Nanobody design against the phosphocarrier protein HPr

The target is HPr from Eubacteriales, a phosphocarrier protein of the family involved in bacterial sugar uptake. The site is a mostly helical surface with an adjoining strand, and it mixes acidic side chains with nonpolar patches.

Target sequence: METYKHLIISRDGLHARIAVYLAKICRDAESTVEVRNKERRANGKEVFSVMNLYANQGDELEFLVDGSDEEEILGQIAVFCGEYL

Starting nanobody: ELQLVESGGGLVQAGGSLTVSCAASGFTLGNLYMGWSRQAPGKERELVAAIIFFGILKYADTVKGRFTISRDNAKNTLYLQMNSLKPEDTAMYYCAKASVKHGKLYIYWGQGTQVTVSG

A model of the two together, with the target as the first chain:
């Protein structure tokens, strides 16, 4: 299992379009993807689950990825976060 | 094991064309963020072209209109088509991917392929 933390700097936070993009990246993974915001947990592969994190500017997301492709998928997630969150 | 292998470099005259390739093994390119960077002697490595999320293409201003990045997922290979080559394009060309190890982001590079533009 590999983990990565990202502080959200985007003014609009993890809004619907970004949640769709993130879930699409995660759906390409063989690994399981969990995303946490404070006490909330999401399945990273499900758009609705990710939106229910209610993640806004200044929140810290934690990604927990477990599987054969965990390092590569989390690398993709980290770059995505840097570009859009 | 995970590998990125660049090939297709060589010597070409100014104004010519060349395609470099990056074969990936040990992982699937899929929709991953992939890019080409280059490093000329005595200079810093610079991003040349990238395929980012959902097929969006980005290019350095110095190569726009001359270079085209593409990928073939059936062959698990990233390409850079270089046209109208200039001597200042002379560099070692590297493909790159991102990985996270121990909670830190790393950029993994291949060995590189040398492109030399004469004239």
């Amino acid at each position: 299992m590999e983990t990565y933390k990202h502080l959200i700097i985007s003014r609009d936070g993890l809004h619907a379009r970004i949640a769709v993009y993130l879930a699409k990246i995660c759906r390409d993974a063989e690994s399981t993807v969990e995303v946490r915001n404070k006490e909330r947990r999401a399945n990273g592969k499900e758009v609705f689950s990710v939106m229910n994190l209610y993640a806004n500017q200044g929140d810290e997301l934690e990604f927990l990825v477990d599987g054969s492709d965990e390092e590569e998928i989390l690398g993709q997630i980290a770059v995505f976060c840097g570009e859009y969150l | 094991e995970l590998q990125l292998v660049e090939s297709g470099g060589g010597l070409v005259q100014a104004g010519g064309s060349l395609t470099v390739s990056c074969a990936a093994s040990g992982f699937t390119l899929g929709n991953l963020y992939m890019g080409w960077s280059r490093q000329a002697p005595g200079k810093e490595r610079e991003l040349v072209a990238a395929i980012i999320f959902f097929g969006i293409l980005k290019y350095a201003d110095t190569v726009k209109g001359r270079f085209t990045i593409s990928r073939d997922n059936a062959k698990n290979t990233l390409y850079l088509q270089m046209n109208s080559l200039k001597p200042e394009d002379t560099a070692m060309y590297y493909c790159a991917k991102a990985s996270v190890k121990h909670g830190k982001l790393y950029i993994y590079w291949g060995q590189g392929t040398q492109v030399t533009v004469s004239g």

All structures here are computational predictions, and all outcomes are calculated from their interfaces rather than measured. Residues are numbered sequentially along each chain, not by an antibody scheme. Each step makes substitutions in the parent sequence, the best nanobody so far, and is compared with it. Substitutions carry forward only when the design ranks better.

1. This step puts valine in place of Tyr33, valine in place of Phe53 and histidine in place of Val100. Tyr33 touches target Val79, Phe53 covers a patch including target Ile25, Phe80 and Tyr84, and Val100 sits against target Glu2, Tyr4 and Leu74. The design ranks far worse and has no reliable pose. Removing two rings while crowding a nonpolar site probably disrupts the fit.

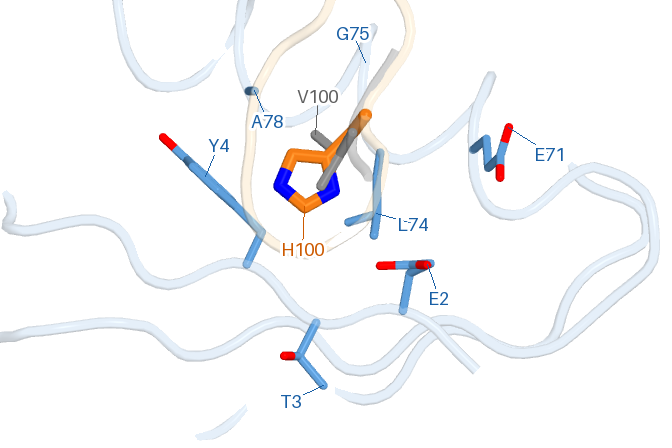
Histidine in place of Val100, with the old side chain gray, the new one orange and target residues, including Tyr4 and Leu74, blue. In every panel, a dashed line is a polar contact in that particular model; the description keeps to bonds found in a majority of the models.

2. Serine goes in place of Leu32, asparagine in place of Val100 and glutamate in place of Leu105. The leucines touch target Gln76 and Ala78 respectively, and Val100 lies by target Leu74. Computed binding goes down sharply, and the nanobody's placement is uncertain. Polar groups likely suit these packing positions poorly.

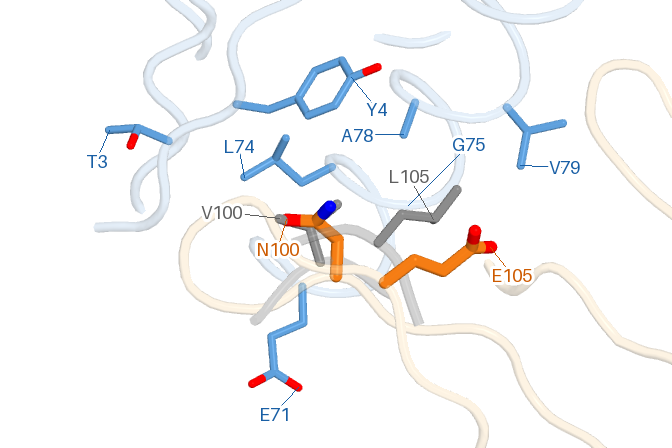
Asparagine in place of Val100 and glutamate in place of Leu105, near target Tyr4, Leu74 and Ala78.

3. The substitution is alanine in place of Ser99, a CDR3 residue that grazes target Glu71, Glu72 and Gly75. The design ranks about the same, so the parent sequence stays. Ala99 rests on target Glu71 and binder Leu105 reaches target Val79. The serine hydroxyl appears dispensable.

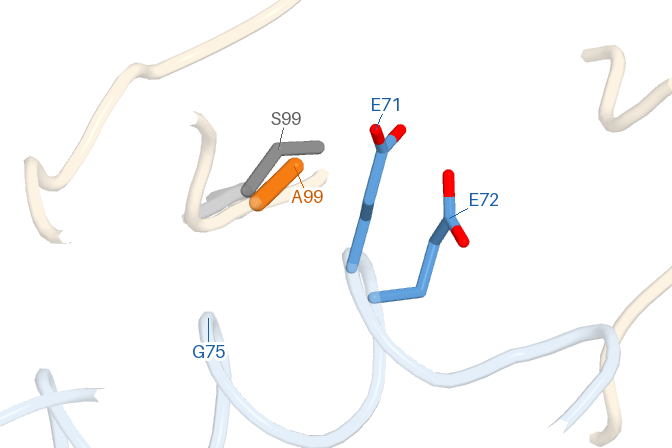
Alanine in place of Ser99, beside target Glu71, Glu72 and Gly75.

4. Lysine goes in place of Asn31, asparagine in place of Ile52 and tyrosine in place of Phe53. Asn31 hydrogen-bonds to target Asp28, Ile52 brushes target Tyr84, and Phe53 covers the patch around target Phe80. The design ranks better and becomes the parent sequence. Lys31 forms a salt bridge with target Asp28, Tyr53 hydrogen-bonds to that aspartate, and Asn52 hydrogen-bonds to target Tyr84. Binder Phe54 picks up target Ile25 and Phe80, so the gain may come from adding polar bonds while keeping part of the patch covered.

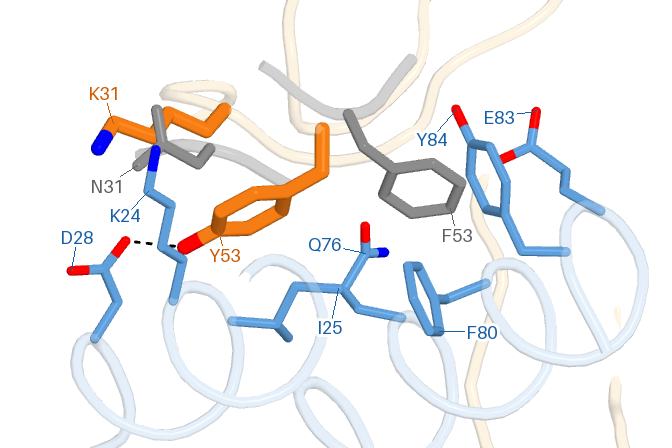
Tyrosine in place of Phe53 and lysine in place of Asn31, near target Ile25, Asp28 and Phe80.

5. This step has arginine in place of Lys31, threonine in place of Leu32 and leucine in place of Asn52. Lys31 pairs with target Asp28, Leu32 touches target Glu72 and Gln76, and Asn52 bonds to target Tyr84. Computed binding goes down. Arg31 gains a salt bridge to target Glu30, but Leu52 finds no stable partner and binder Tyr53 loses its hydrogen bond to target Asp28. These losses may outweigh the new pairing.

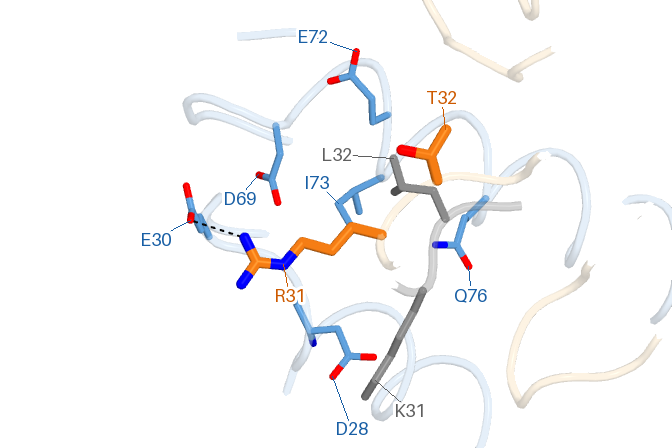
Arginine in place of Lys31 and threonine in place of Leu32, near target Asp28, Glu30 and Glu72, with the old binder overlaid on the new pose.

6. Glutamate goes in place of Leu32, serine in place of Asn52 and threonine in place of Ile56. Leu32 lies against target Glu72 and Gln76, while Asn52 bonds to target Tyr84 and Ile56 skims it. The design ranks worse. Glu32 hydrogen-bonds to target Gln76, Ser52 makes no lasting contact, and Thr56 stays peripheral. Serine may be too short, and target Glu72 may repel the added acid.

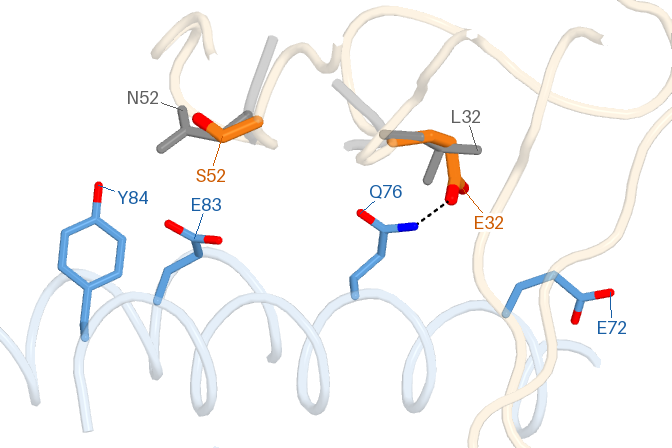
Glutamate in place of Leu32 and serine in place of Asn52, near target Glu72, Gln76 and Tyr84.

7. The substitutions are threonine in place of Leu32, which touches target Glu72 and Gln76, and alanine in place of Ser99, which grazes target Glu71 and Gly75. Computed binding goes up, and both carry forward. Thr32 keeps the contact with target Glu72, and Ala99 settles on target Glu71. Binder Phe27 also meets target Glu72, though binder Lys31 loses its salt bridge and Asn52 its hydrogen bond. The smaller pair may seat the loops more closely against the helix.

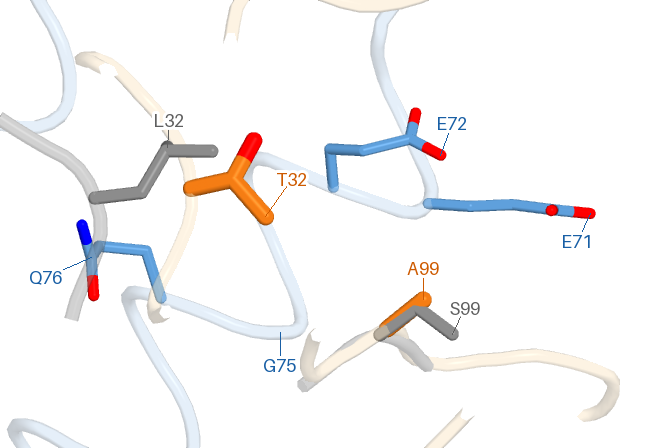
Threonine in place of Leu32 and alanine in place of Ser99, along target Glu71, Glu72 and Gln76.

8. Lysine goes in place of Tyr33, tryptophan in place of Tyr53 and leucine in place of Ala98. Tyr33 rests on target Val79, Tyr53 contacts target Lys24, Ile25, Asp28 and Gln76, and Ala98 faces target Gly75. The design ranks far worse, with no dependable pose. Glycine lets a partner approach a helix closely, so leucine may not fit there, although either tyrosine's loss could also matter.

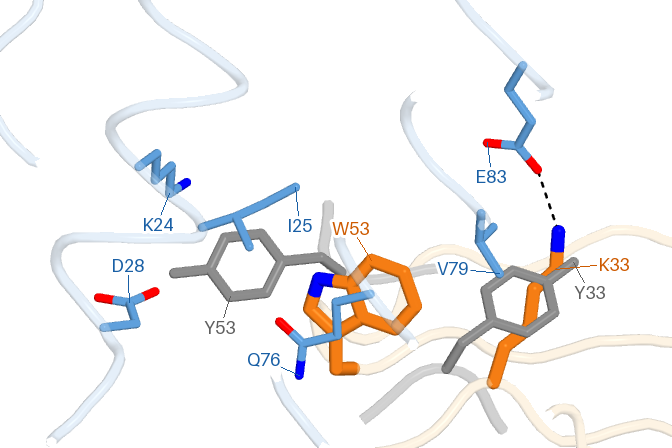
Tryptophan in place of Tyr53 and lysine in place of Tyr33, near target Ile25, Asp28 and Val79.

9. This step puts aspartate in place of Ile56, arginine in place of Val100 and phenylalanine in place of Leu105. Ile56 skims target Tyr84, Val100 fits against target Tyr4 and Leu74, and Leu105 touches target Ala78. Computed binding goes down steeply, leaving no trustworthy arrangement. The bulkier CDR3 side chains may be hard to accommodate.

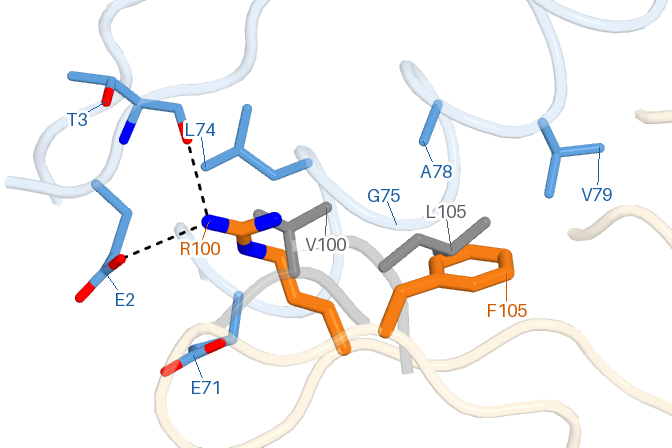
Arginine in place of Val100 and phenylalanine in place of Leu105, near target Glu71, Leu74 and Ala78.

10. Isoleucine goes in place of Thr32, which touches target Glu72, and valine in place of Tyr53, which spans target Lys24, Ile25, Asp28 and Gln76. The result ranks far worse. Ile32 shifts to target Gln76, and Val53 reaches only target Ile25. Losing the ring's broad surface and the hydroxyl's hydrogen bonding is a plausible cause, though not an isolated one.

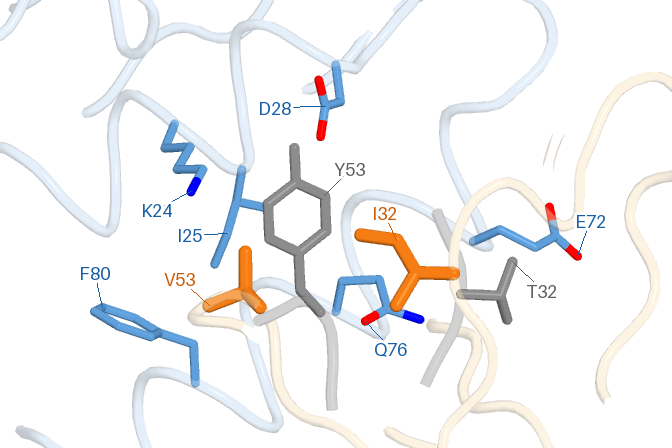
Valine in place of Tyr53 and isoleucine in place of Thr32, near target Ile25, Asp28 and Gln76.

11. The substitutions are leucine in place of Lys97 and asparagine in place of His102. Lys97 forms a salt bridge with target Glu72, and His102 bonds through its backbone to target Glu2. Computed binding goes down. Asn102 keeps that bond, whereas Leu97 touches target Glu72 without offsetting its charge, and binder Lys31 and Thr32 lose contacts. The missing salt bridge is a likely contributor.

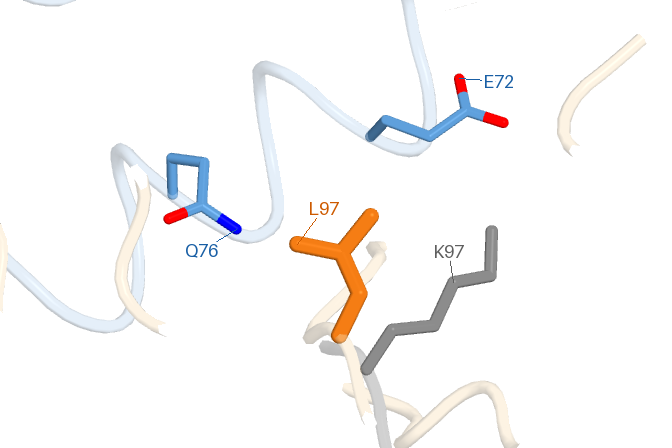
Leucine in place of Lys97, beside target Glu72 and Gln76.

12. Glycine goes in place of Ala99, and arginine in place of both Lys101 and His102. Ala99 and Lys101 lie against target Glu71, and the His102 backbone bonds to target Glu2. The design ranks worse. Arg101 forms a salt bridge with target Glu71 and Arg102 keeps the backbone bond, but Gly99 hardly reaches the target. Glycine may cost packing and loosen the loop.

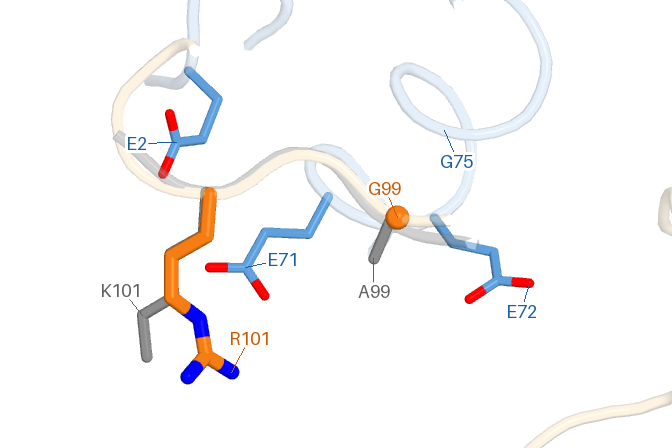
Arginine in place of Lys101 and glycine in place of Ala99, near target Glu2, Glu71 and Gly75.

13. This step has threonine in place of Leu57, a CDR2 residue with no persistent target contact. Computed binding goes up, making this the parent sequence. Thr57 has no persistent contact either, so the interface contacts do not explain the gain.

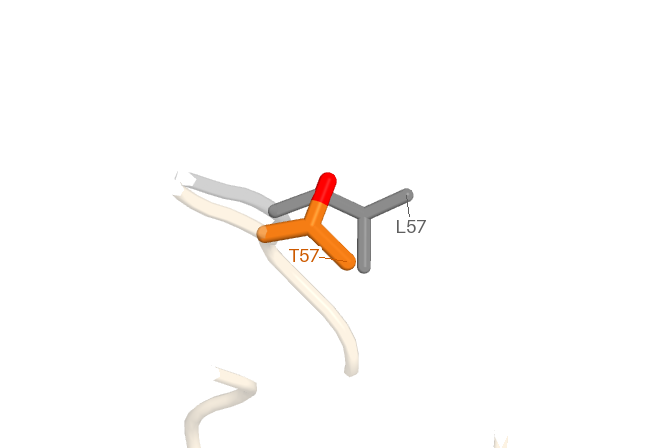
Threonine in place of Leu57, with no target residue near enough to show.

14. Tryptophan goes in place of Tyr53 and asparagine in place of Val100. Tyr53 hydrogen-bonds to target Asp28 and lies across its neighbours, while Val100 meets target Tyr4 and Leu74. The design ranks far worse and cannot be placed with confidence. Tryptophan may be too large and asparagine too polar, but their effects cannot be separated.

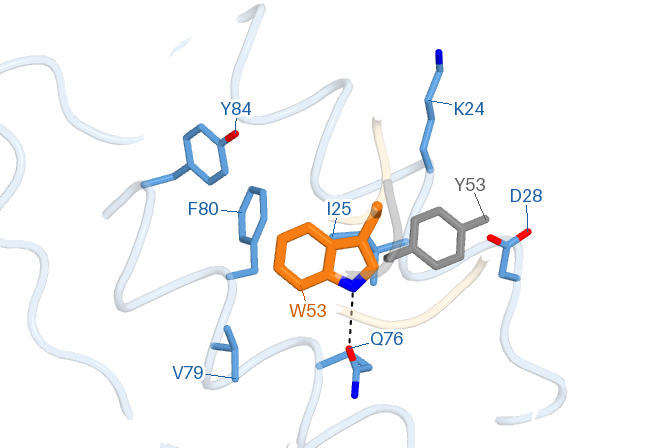
Tryptophan in place of Tyr53, near target Lys24, Ile25, Asp28 and Gln76.

15. The substitutions are isoleucine in place of Phe27, which rests on target Glu72, and serine in place of Asn52, which now only brushes target Gln76, Glu83 and Tyr84. Computed binding goes down sharply. Ile27 still touches target Glu72, Ser52 has no stable partner, and binder Lys31 trades packing on target Asp28 for a salt bridge with target Asp69. These modest shifts do not account for so large a drop.

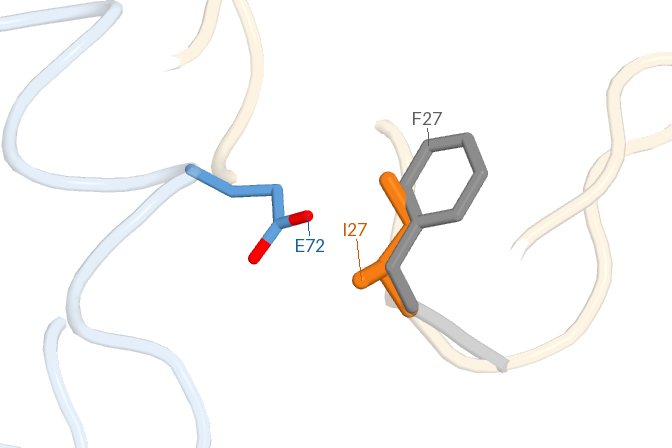
Isoleucine in place of Phe27, beside target Glu72.

16. Phenylalanine goes in place of Tyr53, which hydrogen-bonds to target Asp28, and glycine in place of Ala99, which touches target Glu71. The design ranks worse. Phe53 keeps most of the packing but loses that bond, and Gly99 makes only glancing contact. Binder Ala98 and Leu105 also lose their packing against target Gly75 and Ala78. Both the hydroxyl and the methyl group may help hold the loops in position.

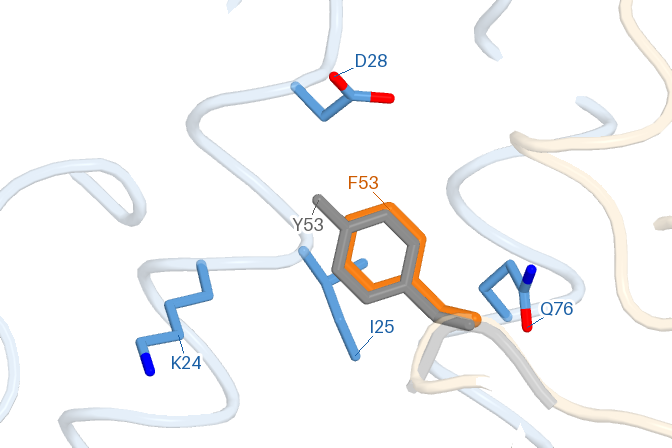
Phenylalanine in place of Tyr53, near target Lys24, Ile25, Asp28 and Gln76.

17. This step puts arginine in place of Lys31, arginine in place of Tyr106 and phenylalanine in place of Ile107. Lys31 contacts target Asp28 and Gln76, and the other two have no regular target partner. The design ranks better, and all three carry forward. Arg31 keeps those contacts, lies against target Ile73 and forms salt bridges with target Glu30 and Asp69, while Arg106 and Phe107 remain unengaged. Arginine's broad charged group plausibly suits these acidic loops, but its effect is not isolated, and step 5 shows it is no guarantee.

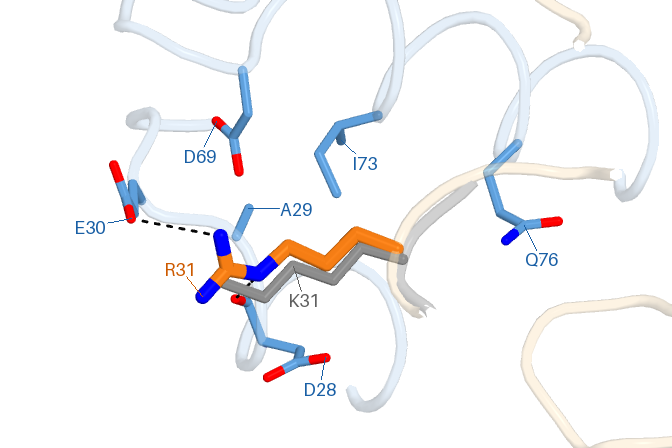
Arginine in place of Lys31, among target Asp28, Glu30, Asp69 and Ile73.

18. Serine goes in place of Ala98, which sits against target Gly75. Computed binding goes down. Ser98 only grazes the helix, and binder Tyr53 loses its contacts with target Gln76. This lone substitution suggests that the close approach to the glycine suits a methyl group better than a hydroxyl that needs a partner.

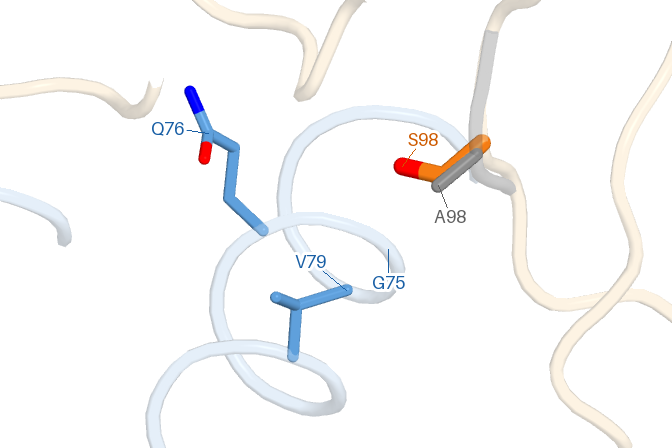
Serine in place of Ala98, facing target Gly75, Gln76 and Val79.

19. Threonine goes in place of Ala98, alanine in place of Val100 and asparagine in place of Leu105. Ala98 touches target Gly75, Val100 touches target Glu2, Tyr4 and Leu74, and Leu105 covers target Ala78 and Val79. The design ranks far worse, and its pose is unresolved. Together the changes probably undo much of CDR3's nonpolar fit.

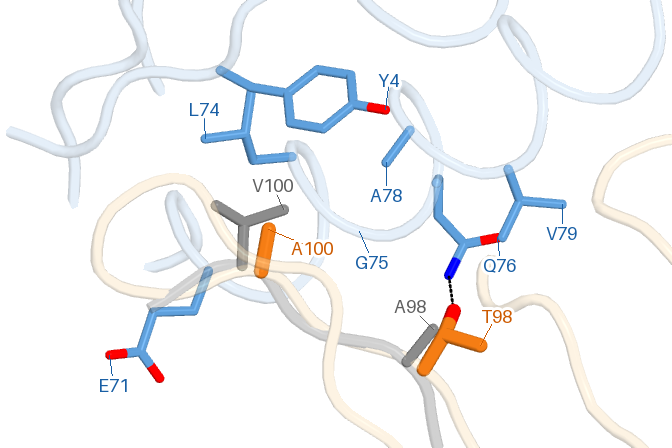
Alanine in place of Val100 and threonine in place of Ala98, near target Tyr4, Leu74 and Gly75.

The best design overall comes from step 17. It ranks far better than the start, and its interface is predicted with confidence. It carries Arg31, Thr32, Asn52, Tyr53, Thr57, Ala99, Arg106 and Phe107.

Final nanobody: ELQLVESGGGLVQAGGSLTVSCAASGFTLGRTYMGWSRQAPGKERELVAAINYFGITKYADTVKGRFTISRDNAKNTLYLQMNSLKPEDTAMYYCAKAAVKHGKLRFYWGQGTQVTVSG

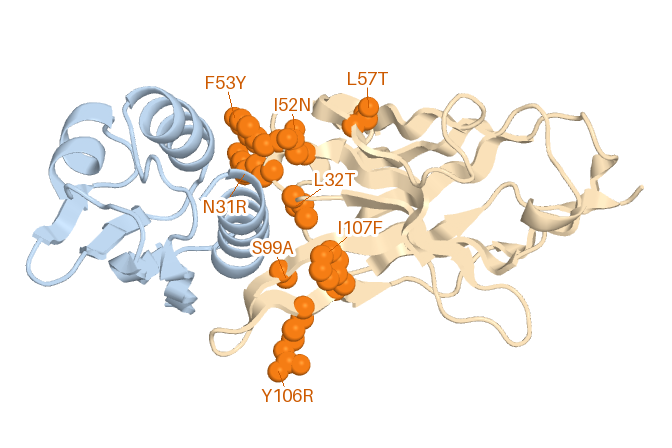
The whole final complex, with the target pale blue, the binder pale orange and side chains that differ from the start as orange spheres.

The predictions favor a close nonpolar fit from CDR3: Ala98 over target Gly75, Ala99 against target Glu71, Val100 by target Tyr4 and Leu74, and Leu105 on target Ala78 and Val79. Backbone hydrogen bonds tie this loop to target Glu2 and Glu71. Aromatic rings cover the neighbouring surface, with Tyr33 on target Val79, Phe54 by target Tyr21, Ile25 and Phe80, and Tyr53 both packing on target Ile25 and hydrogen-bonding to target Asp28. Positive side chains meet the acids, as binder Arg31 pairs with target Glu30 and Asp69, Lys58 with target Glu83, Lys97 with target Glu72, and Lys101 with target Glu71.

On the binder, the predictions disfavor serine at 98 and designs that place larger residues there, replace Val100, Tyr53 or Asn52, put glycine at 99, remove the charge at 97, or add acids near the site. Apart from serine at 98, these warnings rest on combined substitutions, so each position's share remains uncertain.